Researcher: The target is adenosine kinase from Thermodesulfobacteriota: MQIFVSGSLAYDRIMSFPGKFSDHILPDKIHILNVCFMVDGLDERFGGTAGNIAYSLNLLEEKPVILACAGKDFDSYEKWLRQQGLSLKGVRQVDTEHTAGAYITTDKSDNQITGFNPGAMKHPSQFDFSRVPPDDALAIVAPGNLQDMQEYPRAYRDLHIPYIFDPGQSLPAFNGEQLKDMITGARILVSNDYELEMIMKATGETKAQLLERAEVIITTLGEKGSLITERNGRTTQVPAARIARCVDPTGAGDAYRSGLIKGLAMGWELPRAALVASTCASFAVEYLGTQEHSFSLDEFWARFEENYGKPA

The starting minibinder is: SEEEENERYFIELLIMAIEFRLNGFSLKEIIEIFEESLKYLFPQRRKVQEEFIELLKELLEEEQ

Folding the sequences together gives this model.
């Protein structure tokens, strides 16, 4: 099975603010930008939606093609991906830009603010599908370059490649007509409950009308698991896997999507594929960062069985 | 309220600008980043960010 993962490759740059934002940063203090700041620590990690999804898929022994752009400062991330055994054939190098960057600051009250520099993500990845086998592919369109997010669904429809549409934080960049086009023909529309509300408002469509466009809607609900809604109106609630300790929930959504893709690639029915998704997410949240978790397949299936019983 | 939400976002923008300064971005570069990201915002936040960008441009002129 050939798996295409379009989205972003980004560095996550994480800092600690030595106090509460509310005590030190006020609206009338814009001139503070001209003064020196003290911060505790600067940590750099690998991130971005496509990077995160591909990382977990690789742990699940799938070989995804990452469709994204990278900038002139990509050498360390490239080395990391190659060390994991991931192909870079779908990554377009844009030497006039920096790789996308998320700049994340946490204060002492655990309030978190993220600034984002899109950098190379401003450019489409321009992958050539002309040599793709027609009968053995699966795709996900995750948040990334806006042109990729619009054009890849059209390409997948034309090629009869089933795809998951995952609009995420890119939702505000699209109007209702654009969203309808991207959702039409999707095998799965995946979002959290807030994002689904925003999709319905932007399109002017009900969940039932959206199901005339996508075959299935999956709504993620955090610790409450996920909800699968099919065209016939059938709903299936899938429980979250138990987590002894949540260290960092940041990458849970991307890991969920990886497990979902793995279950689908194994030919499993969607409710069971969602259990694989939940199991994958449970590993990701146990580590600080989005590509810091690791597991063997034996460890993975042991946790799956502990939560859900043996696979058929 | 809308006014309270707008003030919170303004503070978030200031924090984001500080993050960029600490990572070596010039004020001119920060303005460009915020201009590019406007298209990812719903109208209420977009209006606040446009006002913030204008304040950054005034600050840049004072620096020169």
């Amino acid at each position: 099975m050939q798996i295409f993962v379009s989205g972003s490759l980004a560095y996550d740059r994480i800092m600690s603010f030595p106090g509460k934002f509310s005590d030190h940063i006020l609206p009338d203090k814009i001139h503070i930008l001209n003064v020196c700041f003290m911060v505790d620590g600067l940590d750099e990690r690998f991130g971005g939606t496509a990077g995160n999804i591909a990382y977990s898929l690789n742990l699940l022994e799938e070989k995804p093609v990452i469709l994204a752009c990278a900038g002139k400062d990509f050498d360390s991330y490239e080395k990391w991906l190659r060390q994991q055994g991931l192909s870079l054939k779908g990554v377009r190098q844009v030497d006039t830009e920096h790789t996308a960057g998320a700049y994340i600051t946490t204060d002492k009250s655990d309030n978190q603010i993220t600034g984002f520099n899109p950098g190379a993500m401003k450019h489409p990845s321009q992958f050539d599908f002309s040599r793709v086998p027609p009968d053995d592919a699966l795709a996900i369109v995750a948040p990334g370059n806006l042109q990729d997010m619009q054009e890849y669904p059209r390409a997948y429809r034309d090629l009869h490649i089933p795809y998951i549409f995952d609009p995420g934080q890119s939702l505000p960049a699209f109007n209702g007509e654009q969203l309808k086009d991207m959702i039409t023909g999707a095998r799965i529309l995946v979002s959290n409950d807030y994002e689904l509300e925003m999709i319905m408002k932007a399109t002017g469509e009900t969940k039932a009308q959206l199901l005339e466009r996508a075959e299935v809607i999956i709504t993620t609900l955090g610790e409450k698991g996920s909800l699968i809604t099919e065209r016939n109106g059938r709903t299936t609630q899938v429980p979250a896997a138990r987590i002894a300790r949540c260290v960092d929930p940041t990458g849970a959504g991307d890991a969920y999507r990886s497990g979902l893709i793995k279950g689908l690639a194994m030919g499993w029915e969607l409710p069971r594929a969602a259990l694989v998704a939940s199991t994958c997410a449970s590993f990701a949240v146990e580590y600080l960062g989005t590509q810091e978790h690791s597991f063997s397949l034996d460890e993975f299936w042991a946790r799956f069985e502990e939560n859900y019983g043996k696979p058929a | 309220s809308e006014e309270e939400e707008n003030e919170r976002y303004f503070i978030e923008l200031l924090i984001m600008a500080i993050e960029f300064r600490l990572n070596g971005f010039s004020l001119k570069e920060i303005i460009e980043i915020f201009e590019e990201s406007l298209k990812y915002l719903f109208p209420q936040r977009r209006k606040v960010q446009e006002e913030f960008i204008e304040l950054l441009k005034e600050l840049l002129e004072e620096e020169q």

Modeller: All structures and binding outcomes here are computed predictions, not measurements.

Researcher: The first step gives the binder asparagine in place of Glu7, arginine in place of Glu36 and glutamine in place of Glu62. What happens?

Modeller: On the target, Glu7 touches Pro27, Glu36 meets Pro118 and Lys122, and Glu62 hydrogen-bonds to His31. The variant is predicted to bind far more weakly, with no reliable placement. Arginine may repel Lys122, but its effect is not isolated.

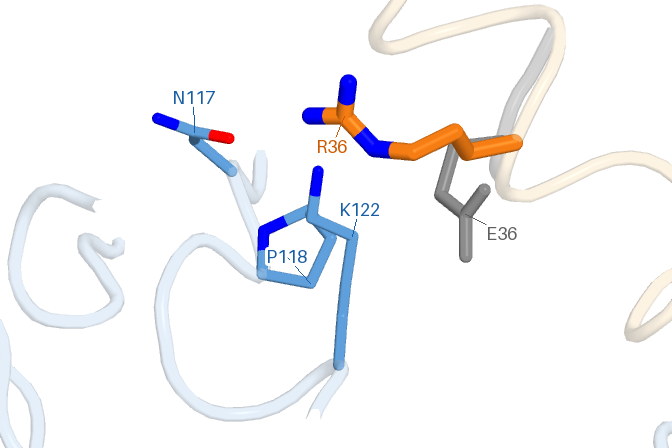
Arginine in place of Glu36, overlaid on the earlier pose near target Pro118 and Lys122, with the old side chain gray, the new orange and target residues blue. The close-ups each come from a single predicted structure, whose polar contacts are dashed; the text counts only contacts that most of the models share.

Researcher: What about leucine in place of both Glu7 and Ile18, with isoleucine in place of Phe42?

Modeller: Glu7 touches target Pro27, Ile18 meets Ile25 and Phe37, and Phe42 rests on Pro172 and Met198. Predicted binding is about the same, so the start remains the working design. Leu7 keeps Pro27, Leu18 only grazes target Ile25 and Leu33, and Ile42 keeps Pro172. Staying hydrophobic may suffice.

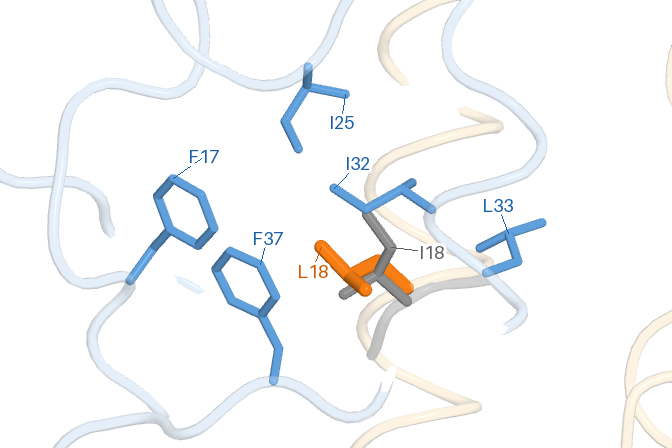
Leucine in place of Ile18, near target Ile25, Leu33 and Phe37.

Researcher: And valine in place of Ile33, isoleucine in place of Tyr40 and glycine in place of Leu59?

Modeller: Binder Ile33 contacts target Asn117, Tyr40 meets Leu146 and Ala173, and Leu59 meets target His31 and Leu33. Much weaker binding is predicted, without a trustworthy pose. Each side chain shrinks, and glycine may also loosen the third helix.

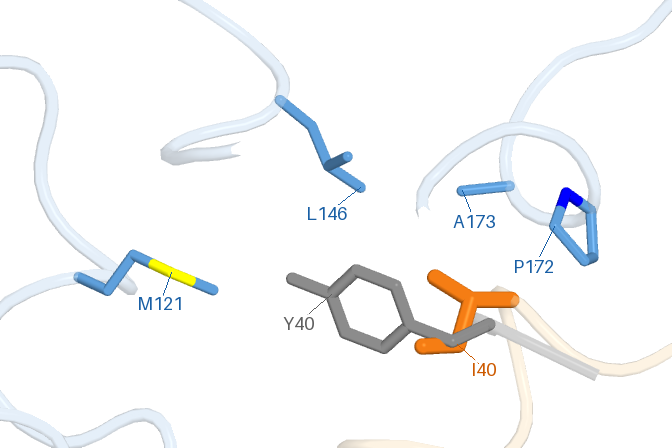
Isoleucine in place of Tyr40, overlaid on the earlier pose near target Leu146 and Ala173.

Researcher: How do methionine in place of Ile15 and tryptophan in place of Ala17 fare?

Modeller: Ile15 sits against target Phe21, Ile25 and Ile113, and Ala17 against Leu33. This design is predicted to bind more weakly. Methionine trades Ile25 for target Phe37, and tryptophan hydrogen-bonds to Leu33's backbone. The first helix loses target Pro27, perhaps shifting to accommodate them.

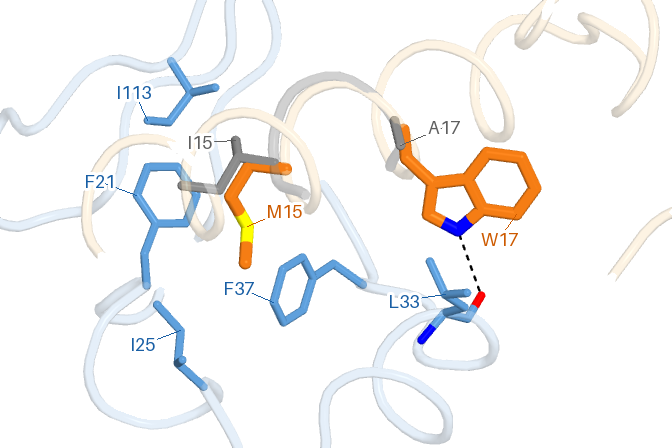
Methionine in place of Ile15 and tryptophan in place of Ala17, near target Phe21, Leu33 and Ile113.

Researcher: What does leucine in place of Asn23 do?

Modeller: Asn23 lies against target Tyr103. With this edit alone, the binder is predicted to bind far more weakly and cannot be placed confidently. The site may need a small polar group, though the contacts do not explain so large a loss.

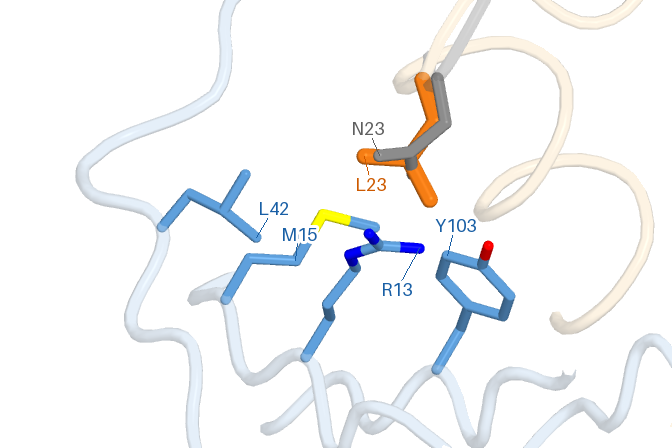
Leucine in place of Asn23, near target Arg13 and Tyr103.

Researcher: And isoleucine in place of Leu41?

Modeller: This loop residue only brushes target Pro172. Predicted binding hardly changes, and the edit is not kept. Isoleucine makes the same glancing contact, suggesting a peripheral position.

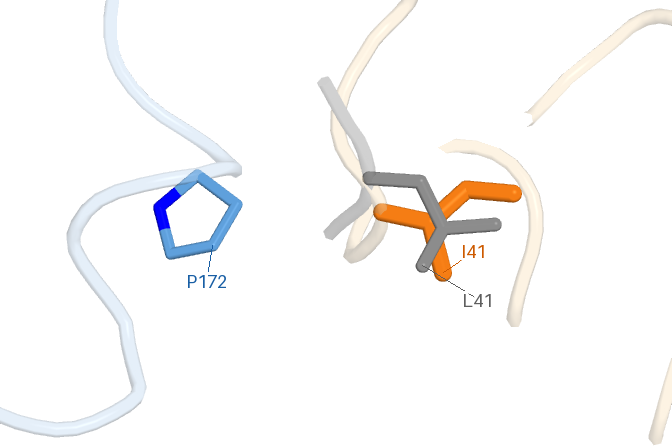
Isoleucine in place of Leu41, beside target Pro172.

Researcher: The next step puts valine in place of both Glu19 and Lys39.

Modeller: Glu19 touches target Met15, Tyr103 and Thr105, hydrogen-bonding to Thr105 and the backbones of Thr105 and Gly115. Lys39 touches target Leu146. The variant is predicted to bind more tightly and becomes the working design. Val19 rests on Thr105, while binder Val39 keeps Leu146 and adds packing and a backbone hydrogen bond with target Ala173. Burying glutamate's charge may cost more than its hydrogen bonds repay, but either edit could be responsible.

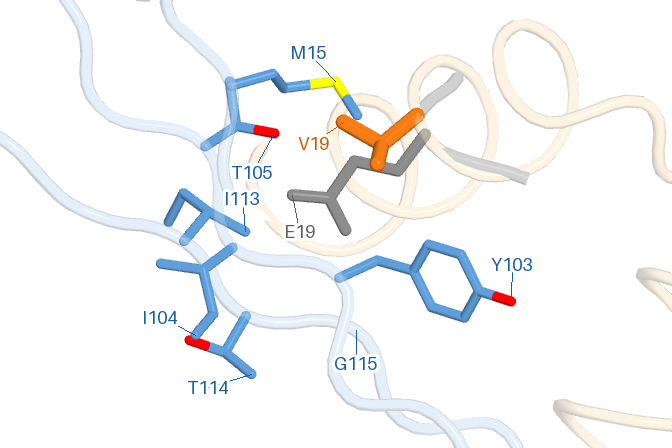
Valine in place of Glu19, near target Met15, Tyr103 and Thr105.

Researcher: What follows from asparagine in place of Ile15?

Modeller: Ile15 nestles among target Phe21, Ile25 and Ile113. The result is predicted to bind much more weakly. Asparagine loses Phe21, and binder Glu12 and Met16 lose Ile113. A polar amide probably suits this oily patch poorly.

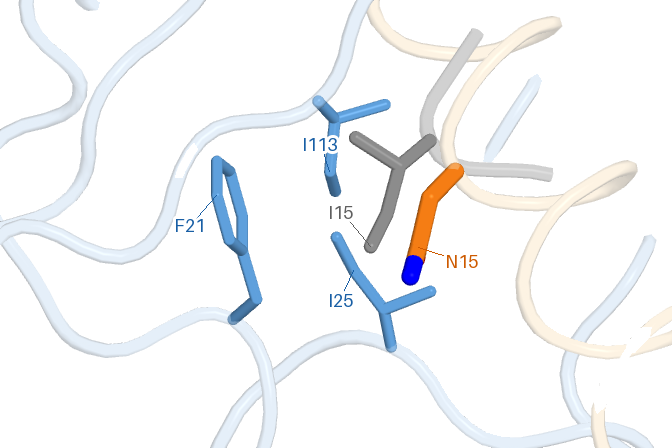
Asparagine in place of Ile15, among target Phe21, Ile25 and Ile113.

Researcher: Consider isoleucine in place of Val19, tyrosine in place of Phe25 and asparagine in place of Phe42.

Modeller: On the target, Val19 touches Thr105, Phe25 touches Tyr103, and Phe42 covers Pro172 and Met198. The prediction is weaker binding. Isoleucine adds target Met15 and Tyr103, and tyrosine hydrogen-bonds to Tyr103 and Asn117, but Asn42 makes no lasting contact. Losing that hydrophobic anchor may outweigh the additions.

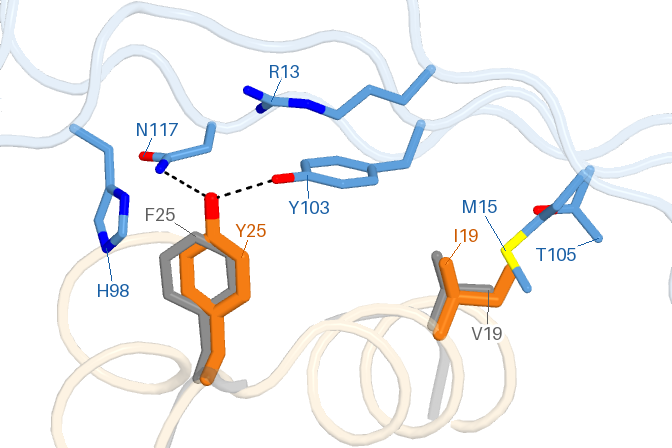
Isoleucine in place of Val19 and tyrosine in place of Phe25, near target Met15, Tyr103 and Asn117.

Researcher: What about serine in place of Glu36?

Modeller: In the working design, Glu36 forms a salt bridge with target Lys122. The serine version is predicted to bind more tightly and is carried forward. Serine scarcely reaches target Pro118 and Lys122, while binder Phe25 gains target His98. A shorter side chain may fit more easily, though the contacts offer no clear explanation.

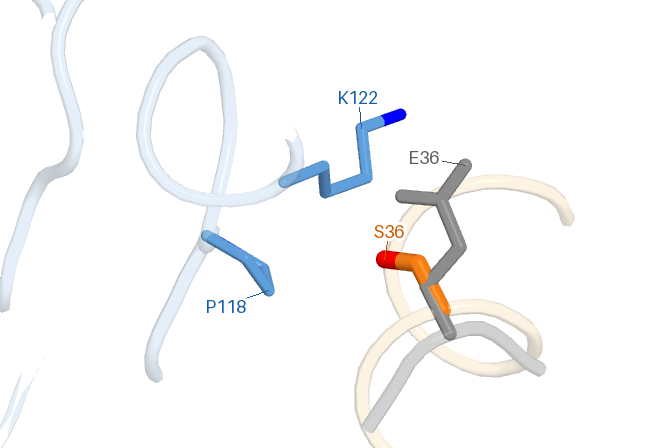
Serine in place of Glu36, near target Pro118 and Lys122.

Researcher: And histidine in place of Phe10, alanine in place of Leu14 and aspartate in place of Ser36?

Modeller: Phe10 touches target Pro27, Leu14 meets Ile25, Ile30 and Leu33, and Ser36 skims Pro118 and Lys122. This combination is predicted to bind more tightly, making it the working design. His10 meets target Lys29, Ala14 meets Ile32, and Asp36 lies against Pro118 and restores the Lys122 salt bridge. Aspartate may offer charge without glutamate's length, but the credit cannot be divided.

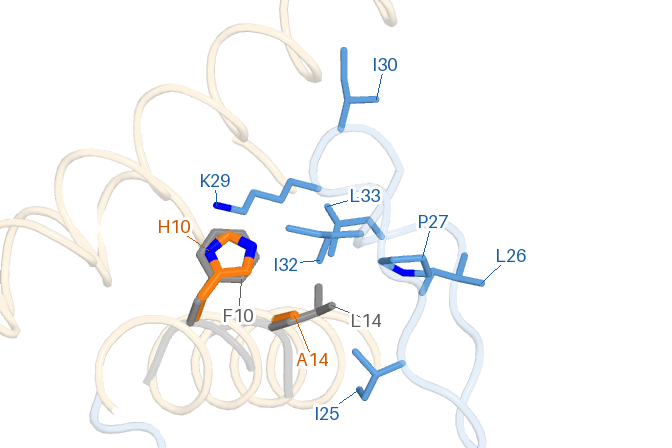
Alanine in place of Leu14 and histidine in place of Phe10, near target Pro27, Lys29 and Ile32.

Researcher: How about phenylalanine in place of Leu22 and proline in place of Phe25?

Modeller: Leu22 contacts target Val39, and Phe25 target Tyr103. The pair weakens predicted binding. Phe22 keeps the same partner, while Pro25 has no stable one. Lost aromatic packing is a plausible cause, as is proline constraining the loop.

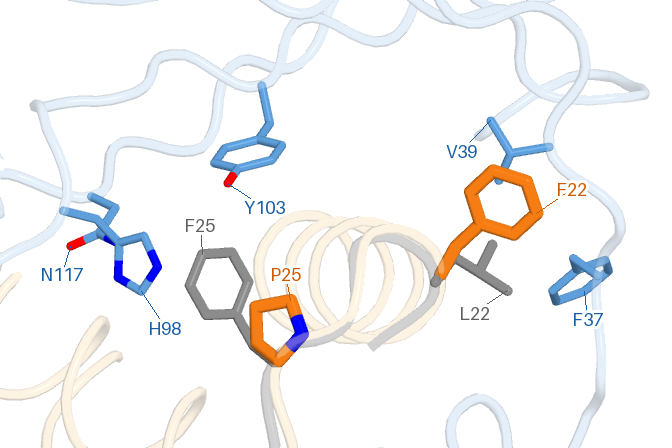
Phenylalanine in place of Leu22 and proline in place of Phe25, near target Val39 and Tyr103.

Researcher: Suppose the binder has leucine in place of Ile33, tryptophan in place of Ser37 and tyrosine in place of Phe42.

Modeller: Ile33 touches target Asn117, Ser37 grazes Phe116 and Pro118, and Phe42 meets Pro172 and Met198. That variant is predicted to bind far more weakly. Leucine and tyrosine keep the old partners, tryptophan reaches target Gly115 and Phe116, and binder Tyr40 loses Pro118. Crowding by tryptophan is possible, but the contacts hardly account for the drop.

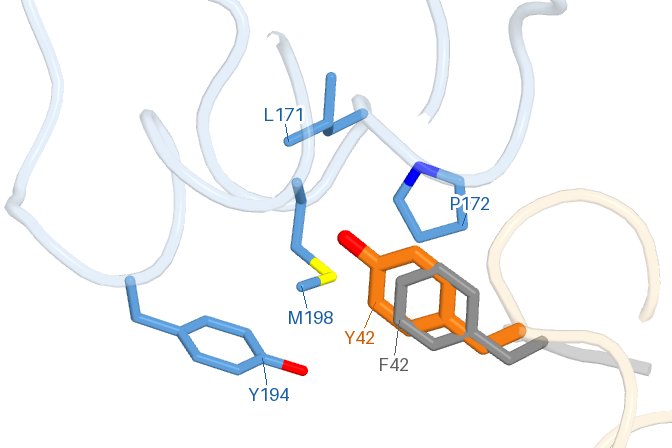
Tyrosine in place of Phe42, near target Pro172, Tyr194 and Met198.

Researcher: And leucine in place of Phe42 alone?

Modeller: The ring rests on target Pro172 and Met198. Predicted binding is essentially unchanged, so phenylalanine stays. Leucine holds Pro172 but not Met198, suggesting that a ring is dispensable here.

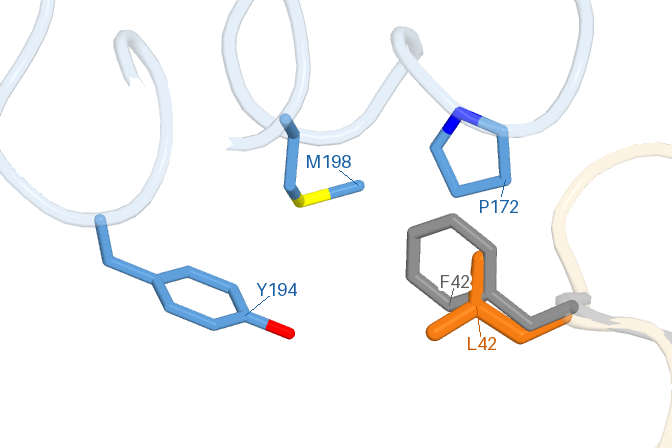
Leucine in place of Phe42, near target Pro172 and Met198.

Researcher: What comes of alanine in place of Glu7, arginine in place of Phe52 and aspartate in place of Glu62?

Modeller: Neither glutamate now has a persistent contact, and Phe52 touches target Ile32. The variant is predicted to bind about as tightly and is not kept. Ala7 and Asp62 remain unengaged, while arginine hydrogen-bonds to the backbone of target Ile30, perhaps offsetting the lost packing.

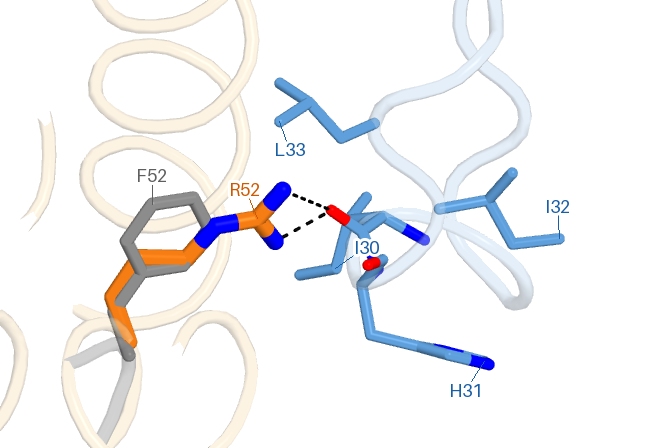
Arginine in place of Phe52, near target Ile30 and Ile32.

Researcher: Which design ranks highest overall?

Modeller: The working design, carrying His10, Ala14, Val19, Asp36 and Val39, has a confidently modelled interface and is predicted to bind far more tightly than the start: SEEEENERYHIELAIMAIVFRLNGFSLKEIIEIFEDSLVYLFPQRRKVQEEFIELLKELLEEEQ

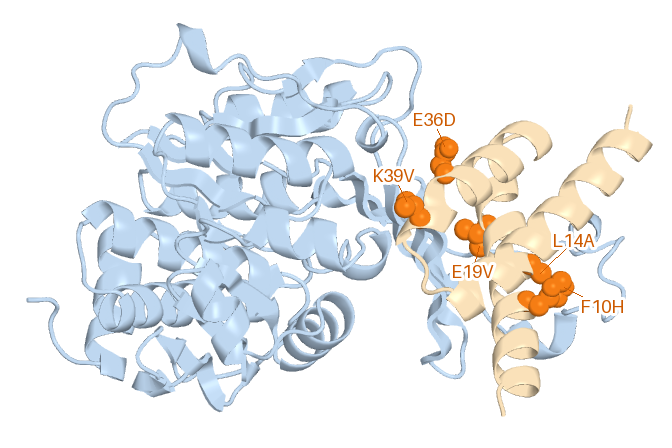
The whole final complex, target pale blue and binder pale orange, with side chains that differ from the start as orange spheres.

Researcher: What does this target want from a binder?

Modeller: The predictions favor a largely hydrophobic face on the first helix, with Ile15 against target Phe21, Ile25 and Ile113, supported by binder Met16, Ile18 and Phe20. Beside target Tyr103 they favor polar Asn23 and probably an aromatic ring at binder position 25.

Valines at binder positions 19 and 39 are favored as a pair, with Val39 and Tyr40 covering target Leu146. Position 36 does best with a short side chain near target Lys122: serine, or aspartate together with His10 and Ala14. Position 42 appears to need a nonpolar group against target Pro172.

The clearest things to avoid are asparagine at binder position 15 and leucine at 23. Proline at 25, arginine at 36, tryptophan at 37, asparagine at 42 and glycine at 59 are also suspect, though each appears only alongside other edits. Extra hydrogen bonds or salt bridges do not by themselves mean tighter predicted binding.